# Reshaping a minibinder for bacterial phosphoglycolate phosphatase

Our target is a bacterial phosphoglycolate phosphatase: MREQNTRAAAPAILFDLDGTLTDPVEGITRSIEHALDSLGGQRRTRAELAAYIGPPLRGTFTFLLETEDPLVVEHAMSLYRERFSVLGLFENEVYAGVPEMLRTLVALDYRLYIATSKPRIYAARIVAHFSLAQYFIGVYGSELDGRHDNKRELIAYLLQQEQLSPAATAMVGDRSHDIVAAKQNGLRAIGVSYGYGSYDELVEACADHICRSPADVVAIFEHGDQAFS

Our starting binder is: MTKREREKRIKEIRKRIKELLEESNYAVEEYDRYQELGIDMADDPNSLFKSQEEYVEYQKKLKDEIFALFAELNALEAEE

In silico complex, binder last:
């Protein structure tokens, strides 16, 4: 009986979207404000609301509305989406250097994917809006009913669907949950400090590298044998 | 209103709110599908809405009903 020959596929890089490729603070915080205003909830500053960029939004409304009633939380989610689907999606900016980073990594023969906790339908539209879709083989995200909200499980699903070797795959993200989920899947974990996570949270999550810019991310991957060792 | 009648109405309201919220999510997915495909909603005779303006009004009507139902729900629960 022959042993299965396993060859590493071409190396792959997974990117979070919010706080890593795009800055969604205007769209997210204004859509949360819309939901809170509609419900008569206590108004919060945009700085306070920015703290909720990354974590699942249902938990955010559970906390902000001081409720455990799932109908109240889903009502808030529906009000959020009312604004987000029309306006909030495009109240967004690409971080400086990101298009150049993506173009360079593709030229180096990396396969690029998005792995985001954001609903897949929104992520796909955002990426197309900024003319970034051409750089990605696939866009992976959650569903509106909450499936794939768990980043570890989402990454595992992506690896299986795309037949990627964990040893030749890295994750780039700005929050500790990106780092933790990557390591749980056996990936290299690259933190970026220009997003919404603190430098300290990335260190505490044991990021393999912490990059201060998209150019620093390119520098990691220009020496491919060092990036995955 | 009797306690039993109040409890029955509360159940009916909560069920209806859930149905309306599910309908709102379905409308989000339909709106997004037309936007992703680049299809003019006015060209589909089966579309729930024919424009972004109609989509917004469709969602507003759902929310108005949900708010009215929550107002009734809160009043019934305050009577307990």
């Amino acid at each position: 009986m022959r042993e299965q020959n396993t060859r590493a596929a071409a190396p792959a890089i997974l990117f979070d979207l919010d706080g890593t490729l795009t800055d969604p603070v205007e769209g997210i915080t204004r859509s949360i404000e819309h939901a809170l205003d509609s419900l008569g909830g206590q108004r919060r500053t945009r700085a306070e609301l920015a703290a909720y960029i990354g974590p699942p939004l249902r938990g955010t409304f559970t906390f902000l509305l001081e409720t455990e009633d799932p109908l109240v939380v889903e009502h808030a989610m529906s009000l959020y989406r009312e604004r987000f689907s029309v306006l909030g999606l495009f109240e967004n900016e690409v971080y400086a250097g990101v298009p150049e980073m993506l173009r360079t990594l593709v030229a180096l023969d990396y396969r690029l994917y998005i792995a985001t906790s954001k609903p897949r339908i929104y992520a796909a539209r955002i990426v197309a809006h900024f003319s970034l879709a051409q750089y990605f083989i696939g866009v992976y995200g959650s569903e509106l009913d909450g499936r794939h909200d768990n980043k570890r499980e989402l990454i595992a699903y992506l690896l299986q669907q795309e037949q990627l070797s964990p040893a030749a795959t890295a994750m780039v993200g700005d929050r500790s949950h990106d780092i933790v989920a990557a390591k749980q899947n056996g990936l290299r974990a690259i933190g970026v400090s220009y997003g919404y996570g603190s430098y300290d949270e990335l260190v505490e999550a044991c990021a393999d590298h912490i990059c201060r810019s998209p150019a620093d991310v390119v520098a990691i991957f220009e020496h491919g044998d060092q990036a995955f060792s | 209103m009797t306690k039993r009648e109040r409890e029955k109405r509360i159940k009916e309201i909560r069920k209806r709110i859930k149905e309306l919220l599910e309908e709102s999510n379905y409308a989000v997915e339909e709106y997004d599908r037309y936007q992703e495909l680049g299809i003019d909603m006015a060209d589909d005779p089966n579309s729930l809405f024919k424009s972004q303006e109609e989509y917004v009004e469709y969602q507003k009507k759902l929310k108005d009903e949900i708010f009215a139902l929550f107002a009734e729900l809160n009043a019934l629960e305050a009577e307990e």

Every structure and outcome here is a computed prediction of the interface, not a measurement.

## Round 1: L21K, S24M, Q59S, F70I

We begin on the binder's first helix, where Leu21 rests against target Glu74 and His75, and Ser24 hydrogen-bonds to target Ser78. On its second helix, Gln59 grazes target Glu82, and Phe70 covers target Leu71, Val72 and His75.

These replacements are predicted to compromise affinity severely. No reliable complex emerges. Losing a hydrogen bond and two nonpolar contacts could explain that, but we cannot single out one cause.

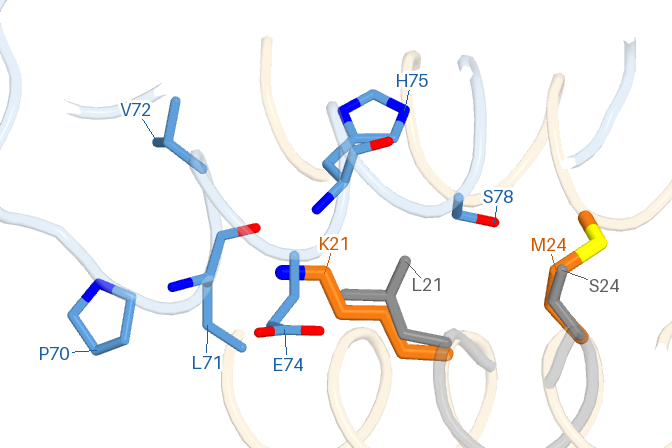
L21K and S24M are overlaid on the starting pose near target Glu74, His75 and Ser78, with old side chains gray, new ones orange and target residues blue. Each close-up shows one of several predicted models, with close polar atoms joined by dashes; the text goes by what most predictions agree on, which may be fewer bonds.

## Round 2: R14T, L21G, F67A, F70Y

Alongside Leu21 and Phe70, we meet two more binder residues. Arg14, on the first helix, forms a salt bridge with target Asp69 and leans on Leu71. Phe67, on the second, lies against target Ser38, Leu39, His75 and Leu79.

Consider this set, which is expected to worsen binding greatly. The variant finds no convincing placement, plausibly because glycine and alanine strip away packing surface while threonine gives up the charge.

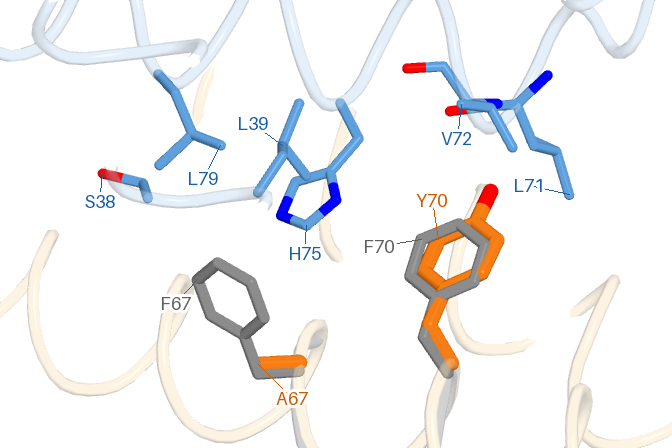
F70Y and F67A are overlaid on the starting pose near target Leu39, Leu71, His75 and Leu79.

## Round 3: R14I

Now we replace only binder Arg14, the partner of target Asp69 and Leu71.

So, the variant versus the working design: the variant is predicted to bind far more weakly. Its position on the target becomes uncertain. Isoleucine is hydrophobic enough for Leu71 but cannot pair with an aspartate, which suggests that arginine's charge and reach matter.

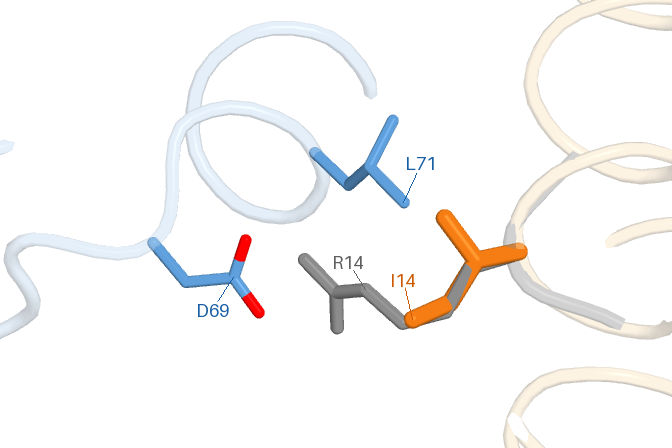
R14I is overlaid on the starting pose beside target Asp69 and Leu71.

## Round 4: F67L

Here we change just binder Phe67, whose ring spans target Ser38, Leu39, His75 and Leu79.

In predicted binding, the variant underperforms the working design by a wide margin. We get no trustworthy arrangement to inspect. Leucine keeps the nonpolar character, so the likely loss is the broad, flat surface that meets all four neighbours.

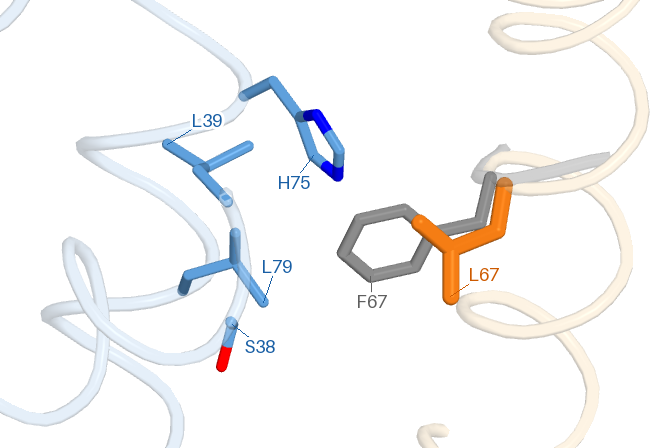
F67L is overlaid on the starting pose among target Ser38, Leu39, His75 and Leu79.

## Round 5: I17Y, K63L, F67L, F70I

Both of those binder phenylalanines change, along with Ile17, which touches target Leu71 from the first helix. So does Lys63 on the second helix, which hydrogen-bonds to target Ser78 and lies against Leu79.

At a glance, this seems to hurt predicted binding badly. The complex is again poorly defined. Since F67L does that alone, we learn little about the other three replacements.

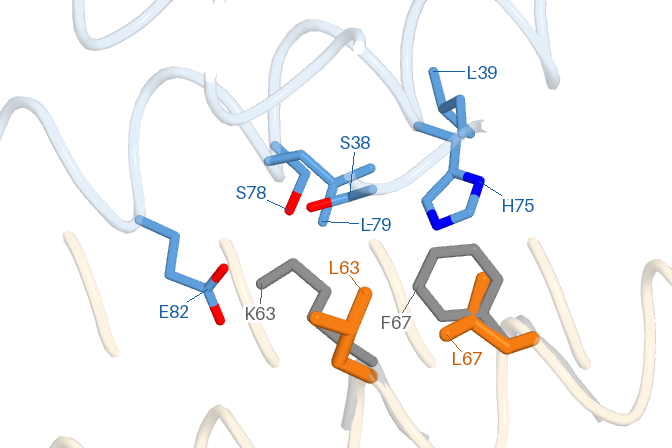
K63L and F67L are overlaid on the starting pose near target His75, Ser78 and Leu79.

## Round 6: L21I, Y31E, D32L, K63Y

We revisit binder Leu21 and Lys63, by target His75 and Ser78, and move farther along the first helix. There Tyr31 brushes target Ser85 and Arg125, while Asp32 touches target Ile121 and forms a salt bridge with Arg125.

The modelled interaction suffers heavily, and no dependable pose remains. Removing the aspartate's charge and the lysine's amine may contribute, though neither change is isolated.

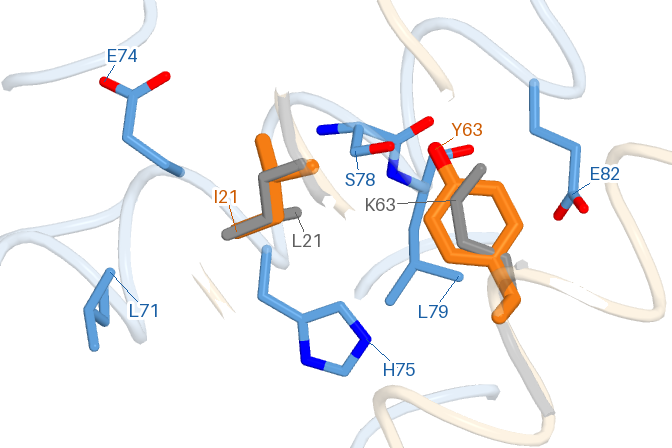
K63Y and L21I are overlaid on the starting pose near target Glu74, His75, Ser78 and Leu79.

## Round 7: R14E, Q35E, K63Q, F70W

Binder Gln35, on the first helix, rests on target Arg125. It changes together with Arg14, Lys63 and Phe70, which contact the target stretch from Asp69 to Leu79.

The combination is predicted to compromise affinity sharply, with no settled binding mode. One suspect is glutamate at binder position 14, which would turn attraction to target Asp69 into repulsion.

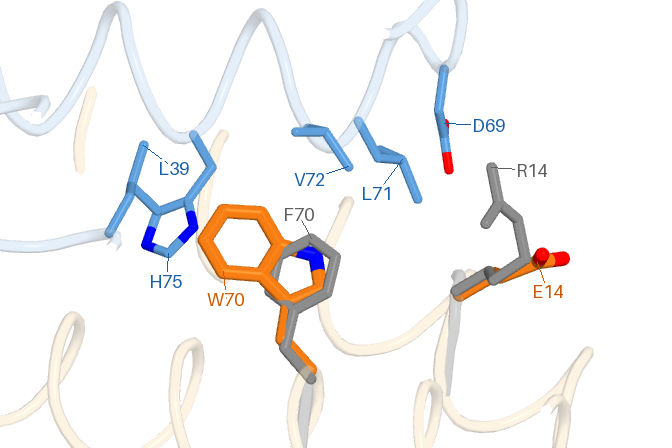
F70W and R14E are overlaid on the starting pose near target Asp69, Leu71, Val72 and His75.

## Round 8: K63R

Next comes binder Lys63 alone, with its hydrogen bond to target Ser78 and its contact with Leu79.

Consider this charge-preserving replacement, which is expected to worsen binding. The arginine keeps Leu79 and forms a salt bridge with target Glu82, but lets go of Ser78. Binder Tyr55 also gains a hydrogen bond to target Ser85. Perhaps the Ser78 contact is worth more than these gains, though the contacts don't settle it.

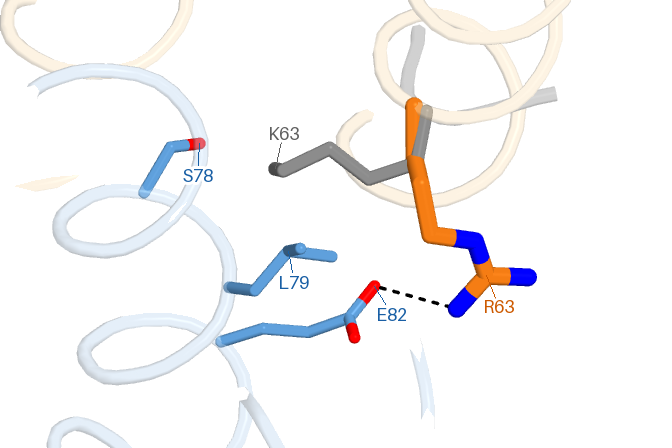
K63R is shown with target Ser78, Leu79 and Glu82.

## Round 9: I66R

Binder Ile66 sits on the second helix and leans against target His75.

So, the variant versus the working design: the variant is predicted to bind tighter, and we carry I66R forward. Arginine still lies against His75, and now hydrogen-bonds to both it and target Ser78. Binder Leu21 loses touch with His75, while Lys63 leaves Ser78 for a salt bridge with target Glu82.

Notice the contrast with round 8. Position 63 again turns to Glu82, but this time another residue takes over at Ser78. A long side chain with a polar tip seems to suit this spot because it can both pack and hydrogen-bond.

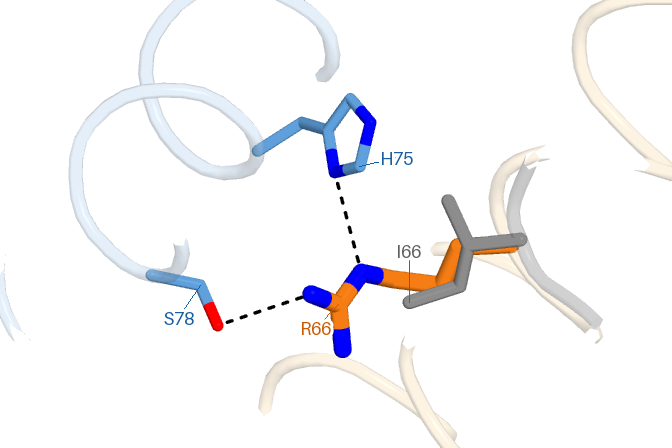
I66R is shown with target His75 and Ser78.

## Round 10: I17W, L21F, E29A, R66F

Binder Ile17 and Leu21 touch target Leu71 and Glu74, respectively, and Arg66 holds target His75 and Ser78. Binder Glu29, on the first helix, touches target Leu144 and sits near the like-charged Glu143.

This set falls far short of the working design in predicted binding. The binder adopts a different pose: its Trp17 meets target Glu68, its Phe21 meets target Phe63 and Glu66, and its Phe66 meets target Gly59, Thr62 and Phe63. Binder Ala29 has no lasting partner. Three new rings may fit the original site poorly, and Phe66 cannot supply arginine's hydrogen bonds.

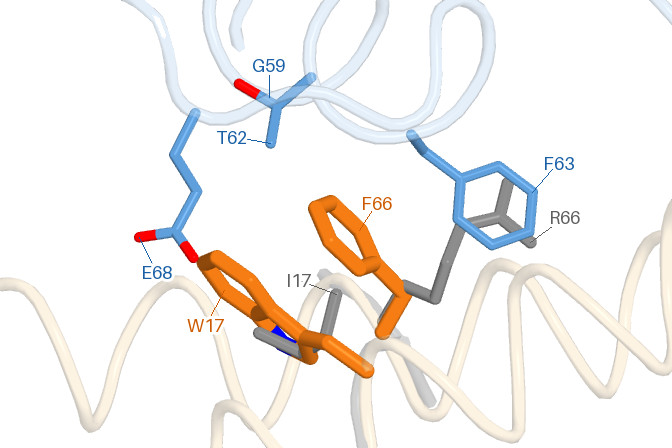
R66F and I17W are shown near target Gly59, Thr62, Phe63 and Glu68, with the old binder overlaid on the variant's pose.

## Round 11: D32Y, V56I, K63A, F67V

Binder Asp32 and Lys63 form salt bridges with target Arg125 and Glu82, respectively. Binder Val56, on the second helix, skims target Val86, and Phe67 occupies its patch by target Leu39 and Leu79.

At first look, this seems roughly neutral for predicted binding, so the working design stays. Binder Tyr32 spreads across target Ser85, Leu89, Ile121, Tyr122 and Arg125, hydrogen-bonding to the Ser85 backbone. Binder Ile56 settles against target Val86, and Gln35 trades packing on target Arg125 for a hydrogen bond. Meanwhile, binder Ala63 and Val67 hardly reach the target. Gains in one region probably offset losses in the other.

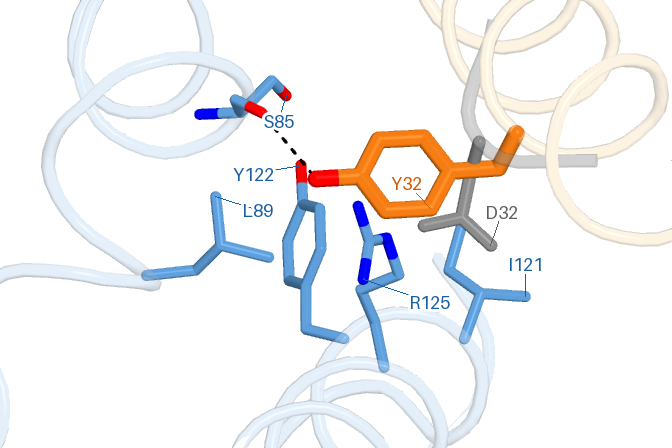
D32Y is shown with target Ser85, Leu89, Ile121, Tyr122 and Arg125.

## Round 12: Q52M, K61S, R66S, F67M

All four positions lie on the binder's second helix. Gln52 grazes target Val86, Lys61 has no regular partner, and Arg66 and Phe67 share target His75.

The predicted interaction suffers greatly, leaving no credible complex. Serine is probably too short to stand in for arginine, and methionine lacks the ring, but we cannot separate their effects.

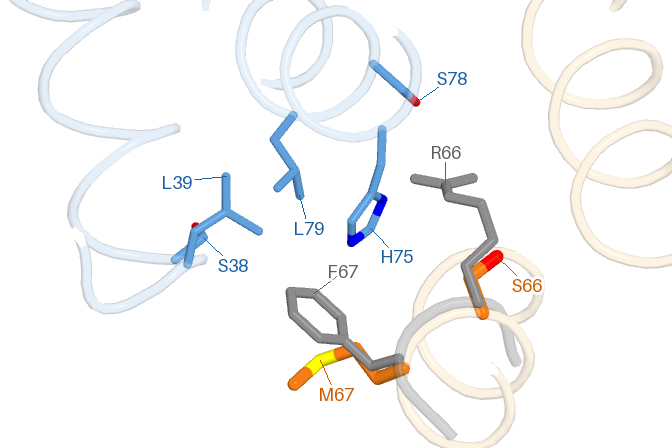
F67M and R66S are overlaid on the working design's pose near target His75, Ser78 and Leu79.

## Round 13: L21N, E29M, F67L, F70W

Binder Leu21 touches target Glu74, Glu29 touches target Leu144, and Phe67 and Phe70 flank target His75.

These replacements are predicted to compromise affinity drastically. The binder's placement is unresolved. F67L may be enough to explain this, and its companions do not rescue it.

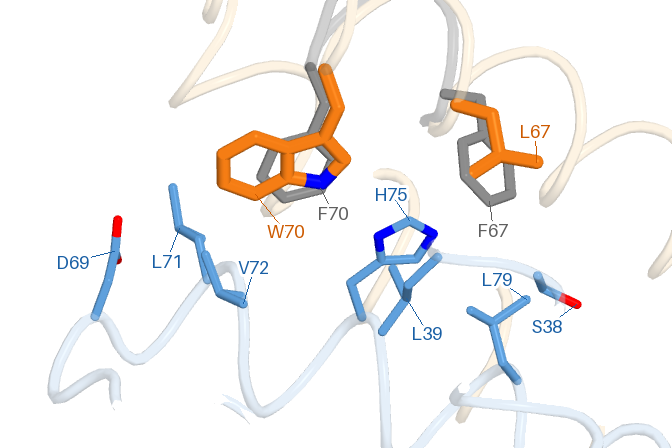
F70W and F67L are shown near target Leu39, Leu71, Val72, His75 and Leu79.

## Round 14: Y31F, D32N, Q35E, E36L

These binder positions cluster on the first helix around target Arg125. Asp32 forms a salt bridge with it and Gln35 leans on it. Tyr31 and Glu36 only brush it, along with target Ser85 and Ala124, respectively.

Consider this cluster, which is expected to improve binding and becomes our working design. Binder Glu35 takes over the salt bridge. Binder Asn32 hydrogen-bonds to target Ser85 and Arg125 while touching Ile121 and Tyr122. Binder Phe31 rests on target Ser85, and Leu36 on target Ala124 and Arg125. Farther off, binder Glu29 leaves target Leu144 to pair with Arg120.

An arginine offers a charged tip and a nonpolar stem, and this arrangement appears to serve both. The credit belongs to the four replacements together.

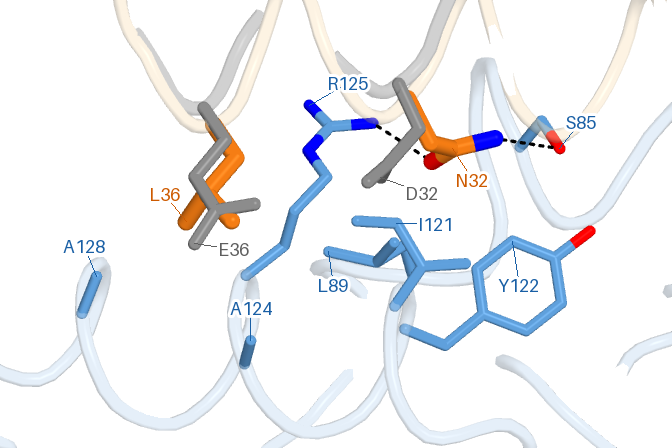
D32N and E36L are shown with target Ser85, Ile121, Tyr122, Ala124 and Arg125.

## Round 15: N32D, L36D, Y55A, F67Q

Binder Asn32 and Leu36 both engage target Arg125. On the second helix, Tyr55 skims target Ser85, and Phe67 lies against target His75 and its neighbours.

So, the variant versus the working design: the variant is predicted to bind much more weakly. Binder Asp32 keeps only target Ile121, Asp36 and Ala55 make no lasting contact, and Gln67 just grazes target His75 and Leu79. Three other links vanish: binder Ser24 to target Ser78, binder Asn25 to target Arg81, and binder Glu29 to target Arg120. Extra negative charge near Arg125 apparently cannot make up for the lost fit.

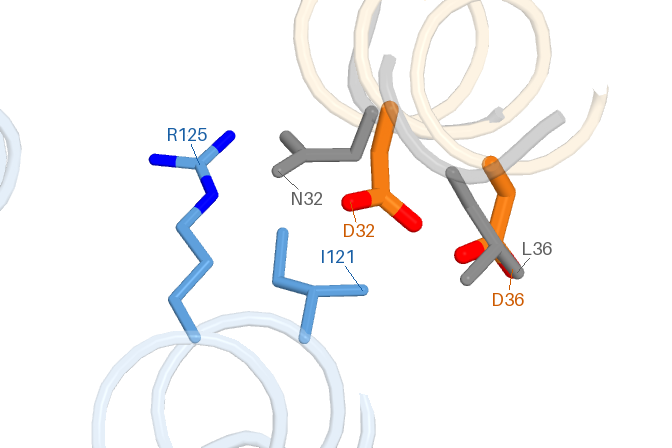
N32D and L36D are shown near target Ile121 and Arg125, with the old binder overlaid on the variant's pose.

## Round 16: R14I, V28L, Y55L, F67Q

Binder Val28, on the first helix, touches target Leu144. It changes along with Arg14, Tyr55 and Phe67, whose target partners include Asp69, Ser85 and His75, respectively.

Against the working design, this set is predicted to underperform badly. No firm pose appears. R14I was damaging alone, and losing the Phe67 ring probably adds to the cost.

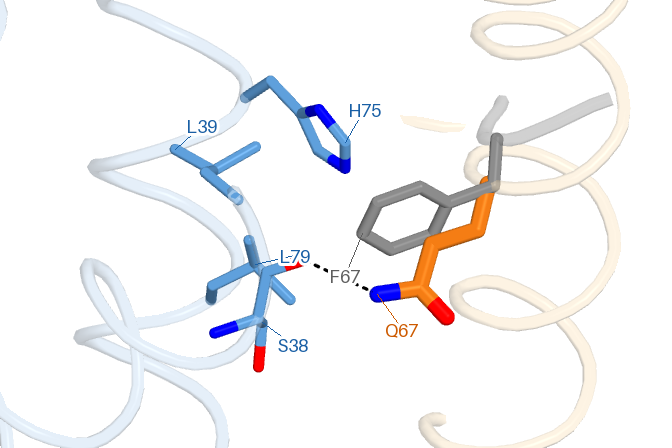
F67Q is shown with target Ser38, Leu39, His75 and Leu79.

## What this target wants

The best design comes from round 14 and carries Y31F, D32N, Q35E, E36L and I66R. Its interface is modelled with confidence, and it is predicted to bind far better than the start.

Its sequence is: MTKREREKRIKEIRKRIKELLEESNYAVEEFNRYELLGIDMADDPNSLFKSQEEYVEYQKKLKDERFALFAELNALEAEE

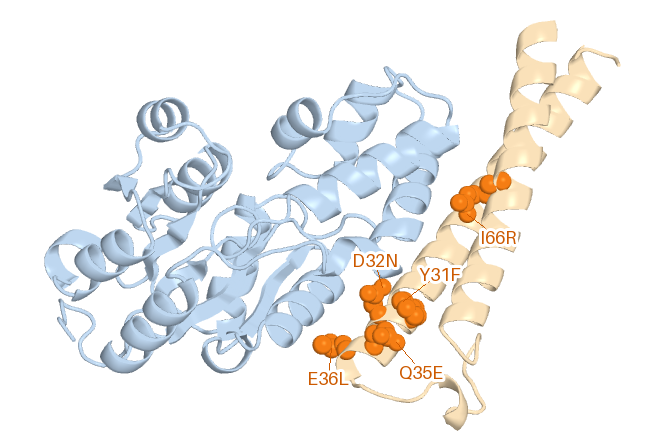
The whole complex shows the target in pale blue and the binder in pale orange, with side chains that differ from the start as orange spheres.

The predictions favor three binder anchors: Arg14 paired with target Asp69, the Phe67 ring against target Ser38, Leu39, His75 and Leu79, and Arg66 hydrogen-bonded to target His75 and Ser78. With Arg66 in place, binder Lys63 pairs with target Glu82.

Around target Arg125, they favor a mixture on the binder: an acid at 35, a neutral hydrogen-bonding amide at 32, and nonpolar side chains at 31 and 36. Binder Ile17, Leu21 and Phe70 supply further packing, and Ser24 a hydrogen bond, although none is tested alone.

They argue against removing the positive charge at binder position 14, crowding positions 17, 21 and 66 with rings, or giving up Phe67, a loss tolerated only once, alongside new contacts elsewhere. Even similar side chains deserve caution, since both F67L and K63R weaken the starting design's predicted binding.